User: Which surface does this 67-residue minibinder cover on its target, bis(5'-nucleosyl)-tetraphosphatase [asymmetrical] from Bacillota?

Target: MKSEKSCGAIVLSPGHTNRKVLLIKHENGGHWAFPKGHVENDETEVETALREIKEETGLDADLSTAFRKSVSYSPAPGVMKEVVYFIAFAHTETIEKQDAEVTDFAWMPFNEALQAITYENDKSILQSAIDFIEGVKN

Starting binder: QFKFEYKAKEISAEEAEEIVKKAKKDGEAKIFNLISKDGPSILVIFPNSSLEFNLKTKKAYLYELLN

Computed backbone of the complex, before any changes:
Amino acid sequence: MKSEKSCGAIVLSPGHTNRKVLLIKHENGGHWAFPKGHVENDETEVETALREIKEETGLDADLSTAFRKSVSYSPAPGVMKEVVYFIAFAHTETIEKQDAEVTDFAWMPFNEALQAITYENDKSILQSAIDFIEGVKN
Amino acid sequence: QFKFEYKAKEISAEEAEEIVKKAKKDGEAKIFNLISKDGPSILVIFPNSSLEFNLKTKKAYLYELLN
């Protein structure tokens, strides 16, 4: 049994309201997803998420750990994968995508992003992030 | 479709701290405690504006919706 762990984030555009979500397409996938990647070395989950956002998109972002969602699944026989997602607030919308791994990107309003995402787990994660953002109180 | 435009204004750390205190008391704002590359930061979201305040560098920016 092999275990794999990735961390990423639902990345939100700058501003105060009507934020957009960043979706990307990885080279080996034809579907819209969140930025994420494997934990390397002794990285924490937060360090992994921020590094992968920067590597894949060129964005600096500020990360909230008050939202943390994890999904686990088997991507291949004998492999279990966990993906941990945080929420991140980008400082700009300017993307410098990593061409070796990222084939496309888009900033989408929440409703558009929910429809564009292929996998139900990712839709559920995004809906949870929307609920968190819209429901947060002091 | 309309584009929302924002004006960013640098403000003093003292003014930012007062905005944060007011936001915590009034309950109208959403407050996020964040981890940034430059240390801990706070994001405060109001209906028509937001505050970004880095607690280590003391840099603060107020973003206001232009209408």
């Amino acid at each position: 049994m092999k275990s794999e762990k990735s961390c990423g984030a639902i990345v939100l555009s700058p501003g105060h309201t009507n934020r957009k979500v960043l979706l990307i397409k990885h080279e080996n996938g034809g579907h819209w997803a969140f930025p994420k990647g494997h934990v390397e070395n002794d990285e924490t989950e937060v360090e992994t998420a921020l590094r992968e956002i920067k590597e894949e998109t060129g964005l600096d972002a500020d990360l909230s750990t008050a939202f943390r969602k994890s999904v686990s699944y088997s991507p291949a026989p004998g492999v279990m994968k966990e993906v941990v997602y945080f929420i991140a607030f980008a400082h700009t919308e300017t993307i410098e995508k990593q061409d070796a791994e990222v084939t496309d990107f888009a900033w989408m309003p929440f409703n558009e992003a929910l429809q564009a995402i292929t996998y139900e787990n990712d839709k559920s994660i995004l809906q949870s992030a929307i609920d968190f953002i819209e429901g947060v109180k002091n | 479709q309309f584009k929302f435009e924002y004006k960013a204004k640098e403000i003093s750390a003292e003014e930012a701290e007062e905005i944060v205190k007011k936001a915590k008391k009034d309950g109208e704002a959403k407050i996020f405690n964040l981890i940034s590359k430059d240390g801990p930061s706070i994001l405060v979201i109001f209906p028509n504006s937001s505050l970004e305040f880095n607690l280590k560098t003391k840099k603060a920016y107020l973003y206001e919706l232009l209408n």

Reply: It lies along the target's strand from Asp62 to Ser64 and covers nearby Phe89, Phe132 and Ile133, reaching the His16 loop and the tail at Asn138. All structures and binding effects here are computed predictions, not experimental measurements. Each variant is compared with the current lead, initially the starting binder.

User: Binder Lys30 hydrogen-bonds to the backbone of target Ile133 and Glu134, while Leu34 rests against target Asp62, Leu63, Ser64 and Phe89. Estimate whether p.Lys30Asn/p.Leu34Trp improves, impairs or maintains binding.

Reply: It is predicted to impair binding severely, and no reliable bound structure emerges. Tryptophan may be too bulky for leucine's place, and asparagine too short for lysine's hydrogen bonds.

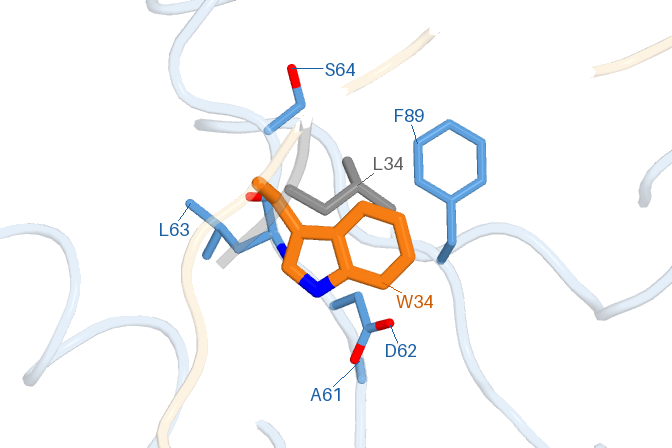
Binder p.Leu34Trp near target Asp62, Leu63 and Phe89, with the old side chain gray, the new one orange and target residues blue. Here and below, any dashes link polar atoms that lie close in one sampled model; a bond that most other predictions lack is treated as absent in the text.

User: Binder Ala29 only grazes target Asn138. Does p.Ala29Thr/p.Leu34Tyr, which also replaces that leucine over target Phe89, weaken binding?

Reply: Yes, predicted binding falls sharply, and the binder's placement becomes uncertain. Tyrosine's ring may crowd the target strand, though threonine could contribute.

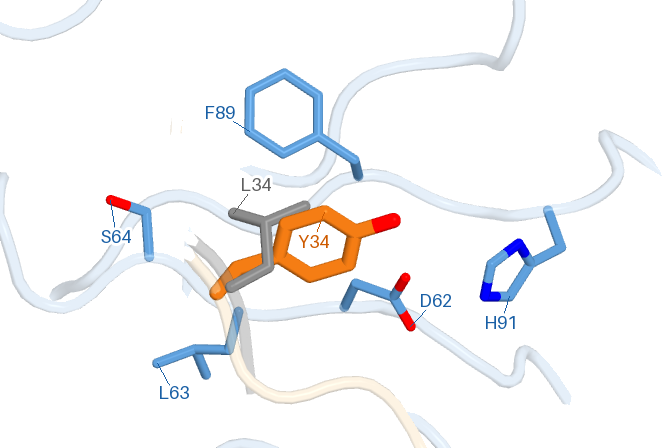
Binder p.Leu34Tyr near target Asp62, Leu63, Ser64 and Phe89.

User: Binder Ser41 hydrogen-bonds to target Asp62, and Glu52 brushes target His91. If the current lead acquires p.Ser41Phe/p.Glu52Leu, which way does binding move?

Reply: Far downward in the prediction, with no dependable arrangement to inspect. Phenylalanine adds bulk and removes the hydroxyl that bonds to the aspartate, a plausible cause that this pair alone cannot establish.

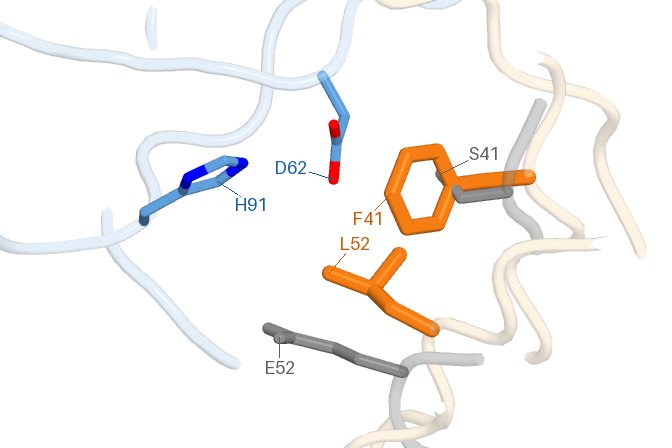
Binder p.Ser41Phe/p.Glu52Leu beside target Asp62 and His91.

User: Binder Lys30 bonds to the target backbone, and Lys37 forms a salt bridge with target Asp60. What does p.Lys30Trp/p.Lys37Arg do to binding?

Reply: It weakens predicted binding and leaves the new contacts uncertain. Arginine keeps the positive charge, so the likelier cost is losing Lys30, whose flexible, amine-tipped chain suits the carbonyls at the end of a target helix.

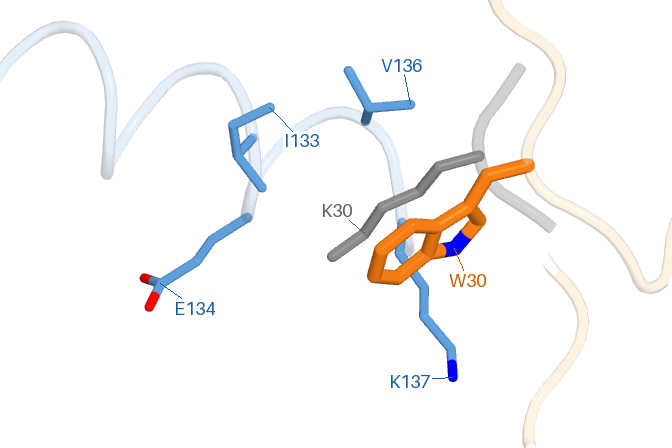
Binder p.Lys30Trp near target Ile133, Glu134 and Val136.

User: Binder Ser36 sits against target Asp62. In basic terms, what does p.Ser36Tyr do to affinity?

Reply: It greatly reduces predicted affinity, and the binder finds no convincing placement. This single substitution suggests that the space beside the target strand fits serine but not an aromatic ring.

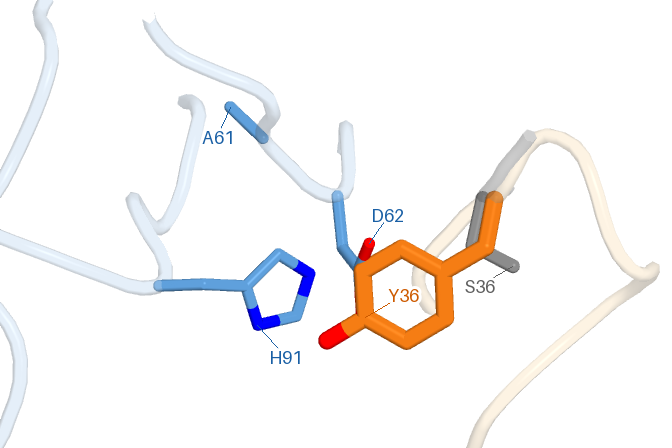
Binder p.Ser36Tyr near target Ala61, Asp62 and His91.

User: Binder Ile35 touches target Val46 and pairs backbone to backbone with target Leu63. Does p.Ile35Leu leave binding intact?

Reply: Yes, predicted binding is essentially untouched. Leucine keeps both interactions, as seems reasonable for an equally sized hydrophobic residue. Elsewhere, binder Phe2 and Phe4 pick up target Lys20 and Pro14, while binder Ser50 loses its hydrogen bond to target Gly15. The substitution is not kept.

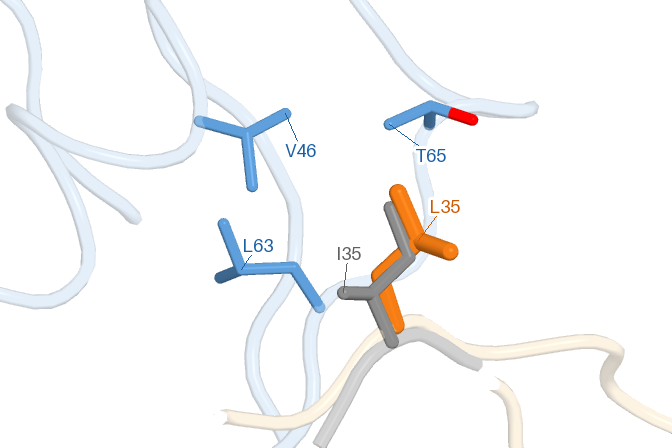
Binder p.Ile35Leu near target Val46, Leu63 and Thr65.

User: Binder Pro47 makes a backbone hydrogen bond to target His16, while Leu55 has no lasting target contact. Estimate the effect of p.Pro47Lys/p.Leu55Asn.

Reply: It is predicted to maintain binding. Lys47 only skims target His16 and Thr17, Asn55 stays unengaged, and binder Lys30 stops packing against target Val136. The hydrogen bond at position 47 thus appears dispensable. The current lead stays.

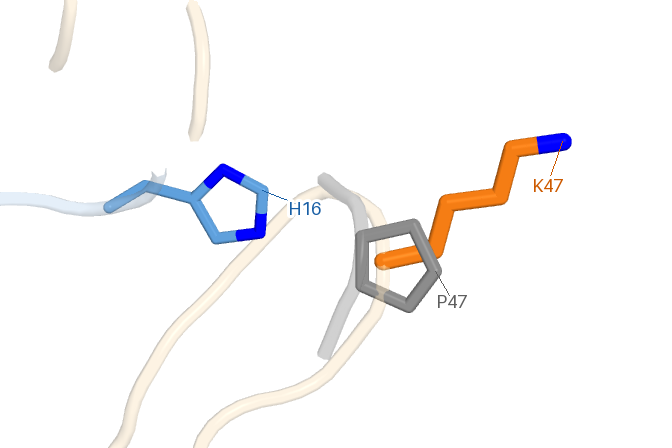
Binder p.Pro47Lys beside target His16.

User: Binder Leu34 and Leu43 both lean on target Phe89. Does p.Leu34Gln/p.Leu43Tyr weaken binding?

Reply: Yes, drastically in the prediction, which yields no trustworthy complex. A polar glutamine and a larger tyrosine probably disrupt the hydrophobic cover over that ring, though their effects cannot be separated.

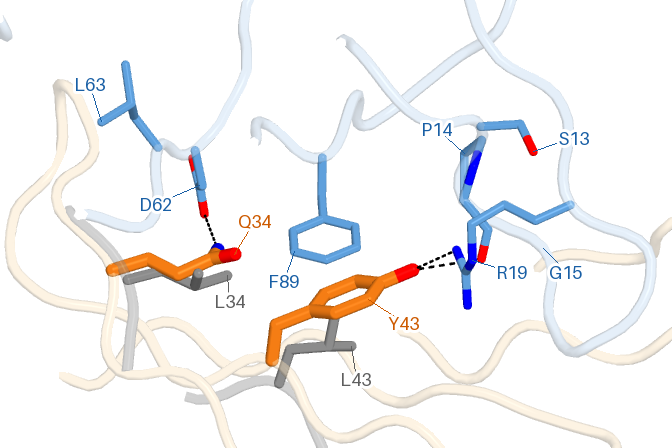
Binder p.Leu34Gln/p.Leu43Tyr near target Pro14, Arg19, Leu63 and Phe89.

User: Binder Lys24 scarcely reaches target Asn138, whereas Leu34 nestles against the target strand. With p.Lys24Tyr/p.Leu34Lys, where would binding move?

Reply: Steeply downward, as modelled, with the bound arrangement unresolved. Burying lysine's charge beside target Phe89 is probably costly, even with target Asp62 nearby, but the tyrosine cannot be cleared.

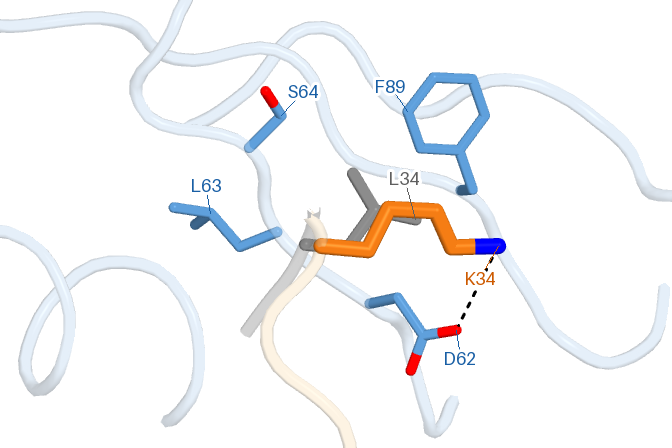
Binder p.Leu34Lys near target Asp62, Leu63, Ser64 and Phe89.

User: Binder Ile35 meets target Val46 and the Leu63 backbone, and Asn48 lightly touches target His16. What does p.Ile35Val/p.Asn48Asp do to binding?

Reply: It strengthens predicted binding, and this variant becomes the current lead. Val35 keeps both interactions and also packs against target Leu63. Asp48 still only grazes target His16, while binder Asp26 gains a backbone hydrogen bond to target Asn138. Compact, strand-favoring valine may seat the paired strands better, but either substitution could be responsible.

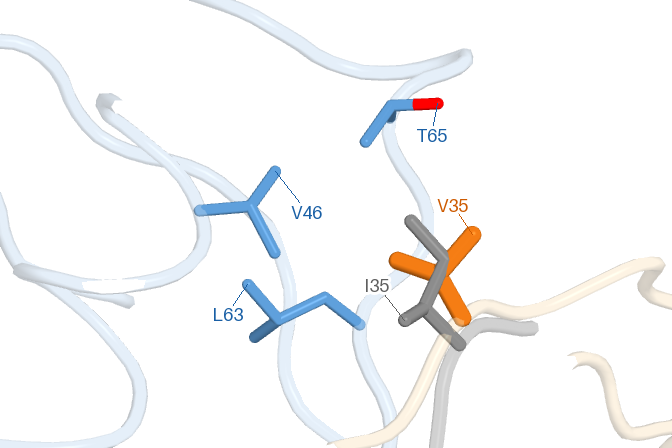
Binder p.Ile35Val near target Val46, Leu63 and Thr65.

User: Binder Pro47 still bonds through its backbone to target His16. What does p.Pro47Ala do to affinity?

Reply: It leaves predicted affinity about the same and is not carried forward. Alanine retains that bond, although binder Asp26 loses its bond to target Asn138. As with lysine here, the proline ring seems unnecessary.

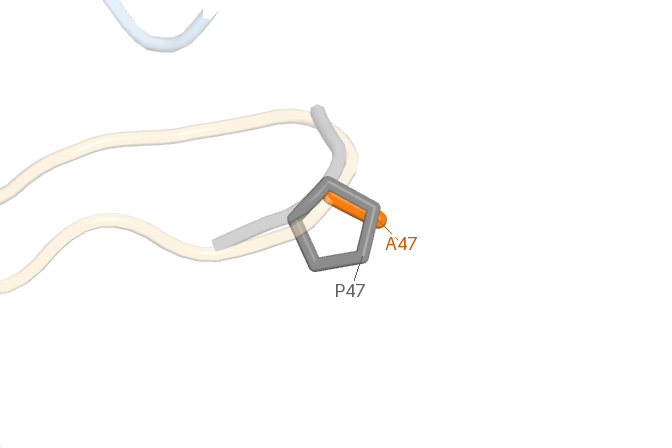
Binder p.Pro47Ala, with no target residue close enough to be drawn.

User: Binder Ile31 rests on target Asn138, and Leu34 on the target strand and Phe89. Does p.Ile31Arg/p.Leu34Arg leave binding intact?

Reply: No, modelled binding is badly impaired, with no credible docked structure. Two long, charged side chains replace hydrophobic ones on the binder's main contact strand, probably bringing both crowding and a cost for shedding water.

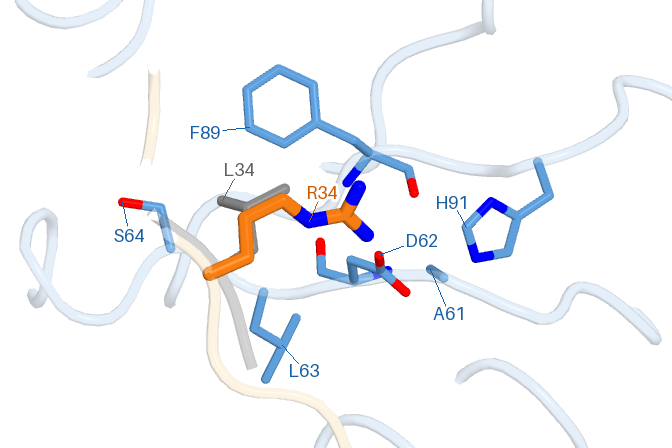
Binder p.Leu34Arg near target Asp62, Leu63, Phe89 and His91.

User: Returning to binder Ser36, against target Asp62, estimate whether p.Ser36Phe improves, impairs or maintains binding.

Reply: It is expected to impair binding heavily, and its contacts cannot be assigned reliably. Phenylalanine fares like tyrosine, which points to ring size as the problem, with or without a hydroxyl.

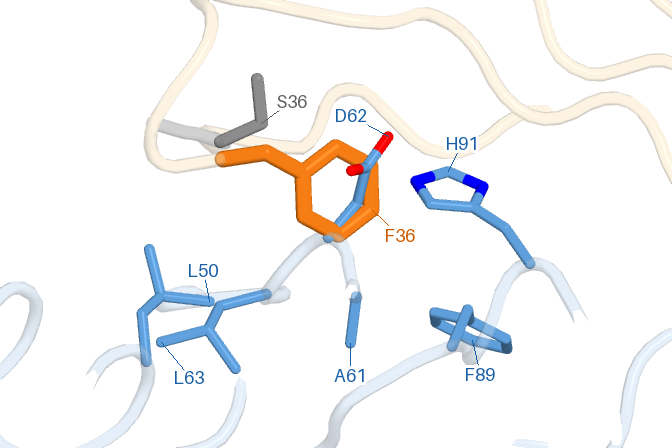
Binder p.Ser36Phe near target Ala61, Asp62, Leu63 and His91.

User: In the current lead, binder Phe2 lies against target Pro109, and Ala29 makes a backbone hydrogen bond to target Asn138. Does p.Phe2Leu/p.Ala29Leu weaken binding?

Reply: Yes, it is predicted to. Neither leucine holds a steady contact, binder Ala23, Asp26 and Ile31 lose their interactions with target Asn138, and binder Glu52 comes close to the likewise negative target Asp62. A looser hold on the tail, lost ring packing and charge repulsion may all contribute.

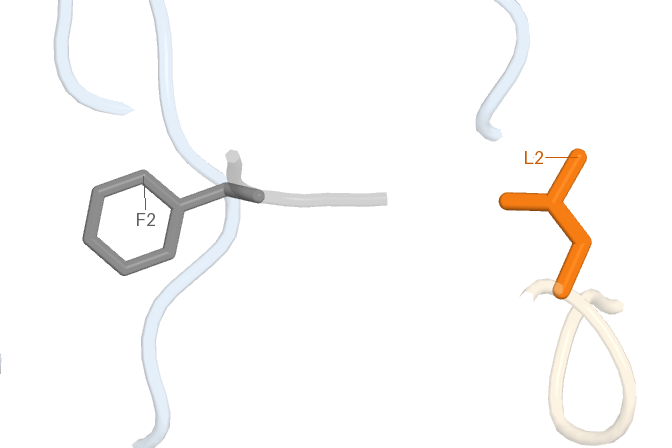
Binder p.Phe2Leu, with no target residue near enough to show.

User: Binder Glu52 hydrogen-bonds to target His91 in the current lead. If it acquires p.Glu52Leu alone, which direction does binding move?

Reply: Strongly upward in the prediction, making this the current lead. Leu52 packs against target His91, though binder Ala23 loses its backbone bond to target Asn138. Leucine probably helps by covering the histidine ring while removing a negative charge near target Asp62. This also implicates phenylalanine in the earlier p.Ser41Phe/p.Glu52Leu result, although the backgrounds differ.

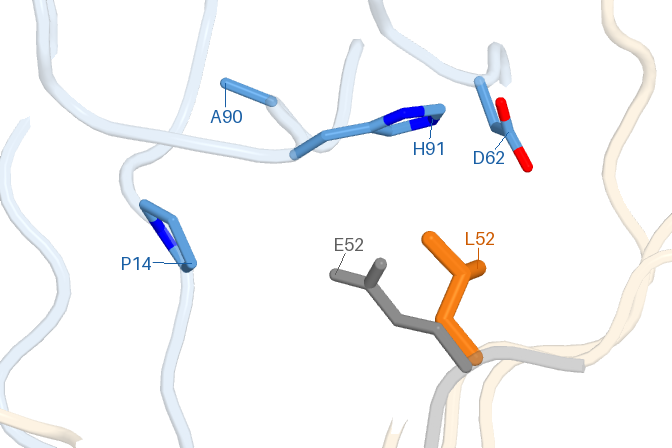
Binder p.Glu52Leu near target Pro14, Asp62 and His91.

User: Binder Phe32 contacts target Phe89, Phe132 and Ile133, and Leu34 shares target Phe89 with it. What does p.Phe32Leu/p.Leu34Phe do to binding?

Reply: It greatly weakens computed binding, leaving no well-defined complex. The swap preserves composition, so hydrophobicity alone seems insufficient. Leucine may underfill one site while phenylalanine overfills the other.

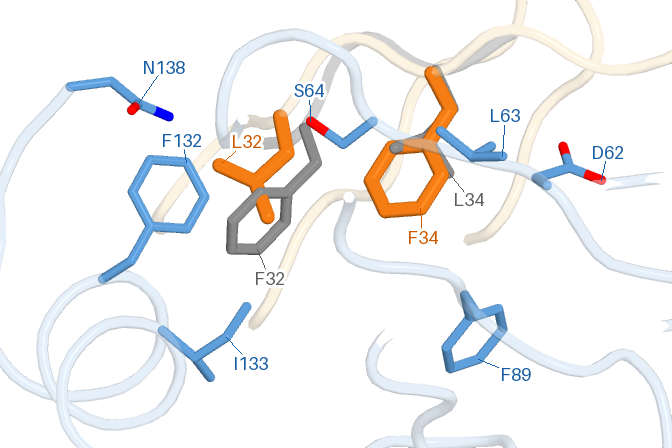
Binder p.Phe32Leu/p.Leu34Phe near target Leu63, Phe89, Phe132 and Ile133.

User: Binder Ala23, in the helix, and Gly27, in a loop, currently make no stable target contact. What does p.Ala23Gly/p.Gly27Pro do to affinity?

Reply: It raises predicted affinity, and both substitutions are kept. Binder Gly23 and Lys24 gain backbone hydrogen bonds to target Asn138, which Pro27 just brushes. Glycine's freedom and proline's rigidity may together shape the turn toward the target's tail, but neither is tested alone.

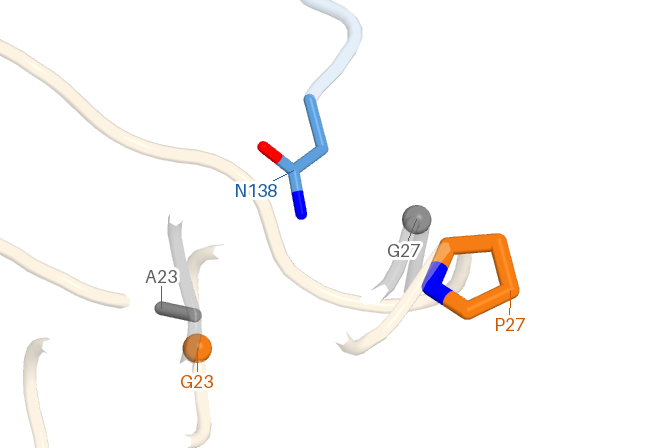
Binder p.Ala23Gly/p.Gly27Pro beside target Asn138.

User: Which design is best overall?

Reply: The one carrying p.Ala23Gly/p.Gly27Pro/p.Ile35Val/p.Asn48Asp/p.Glu52Leu. It is predicted to bind far better than the start, with a confidently modelled interface.

Its sequence: QFKFEYKAKEISAEEAEEIVKKGKKDPEAKIFNLVSKDGPSILVIFPDSSLLFNLKTKKAYLYELLN

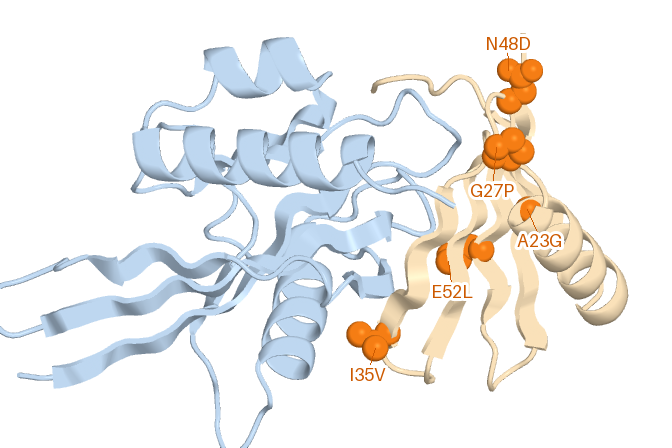
The whole final complex, with the target pale blue, the binder pale orange and side chains that differ from the start as orange spheres.

User: What does this target want from a binder?

Reply: The predictions favor a binder strand paired with the backbone of target Leu63 and carrying closely fitted hydrophobic side chains: aromatic Phe32 against target Phe89, Phe132 and Ile133, Leu34 between the target strand and Phe89, and an aliphatic residue such as valine at 35. Binder Leu43 adds cover over that same target ring. Around target Asp62 and His91, they favor small serines at binder positions 36 and 41, and leucine over glutamate at 52.

At the edges, the preferred design keeps binder Lys30 for the target's helix end and offers backbone hydrogen bonds from positions 23, 24 and 26 to target Asn138. Binder position 47 appears tolerant.

The predictions argue most directly against aromatic rings at binder position 36, and probably at 41. They also discourage aromatic, polar or charged replacements for Leu34: every such variant fares far worse, although each carries a second substitution.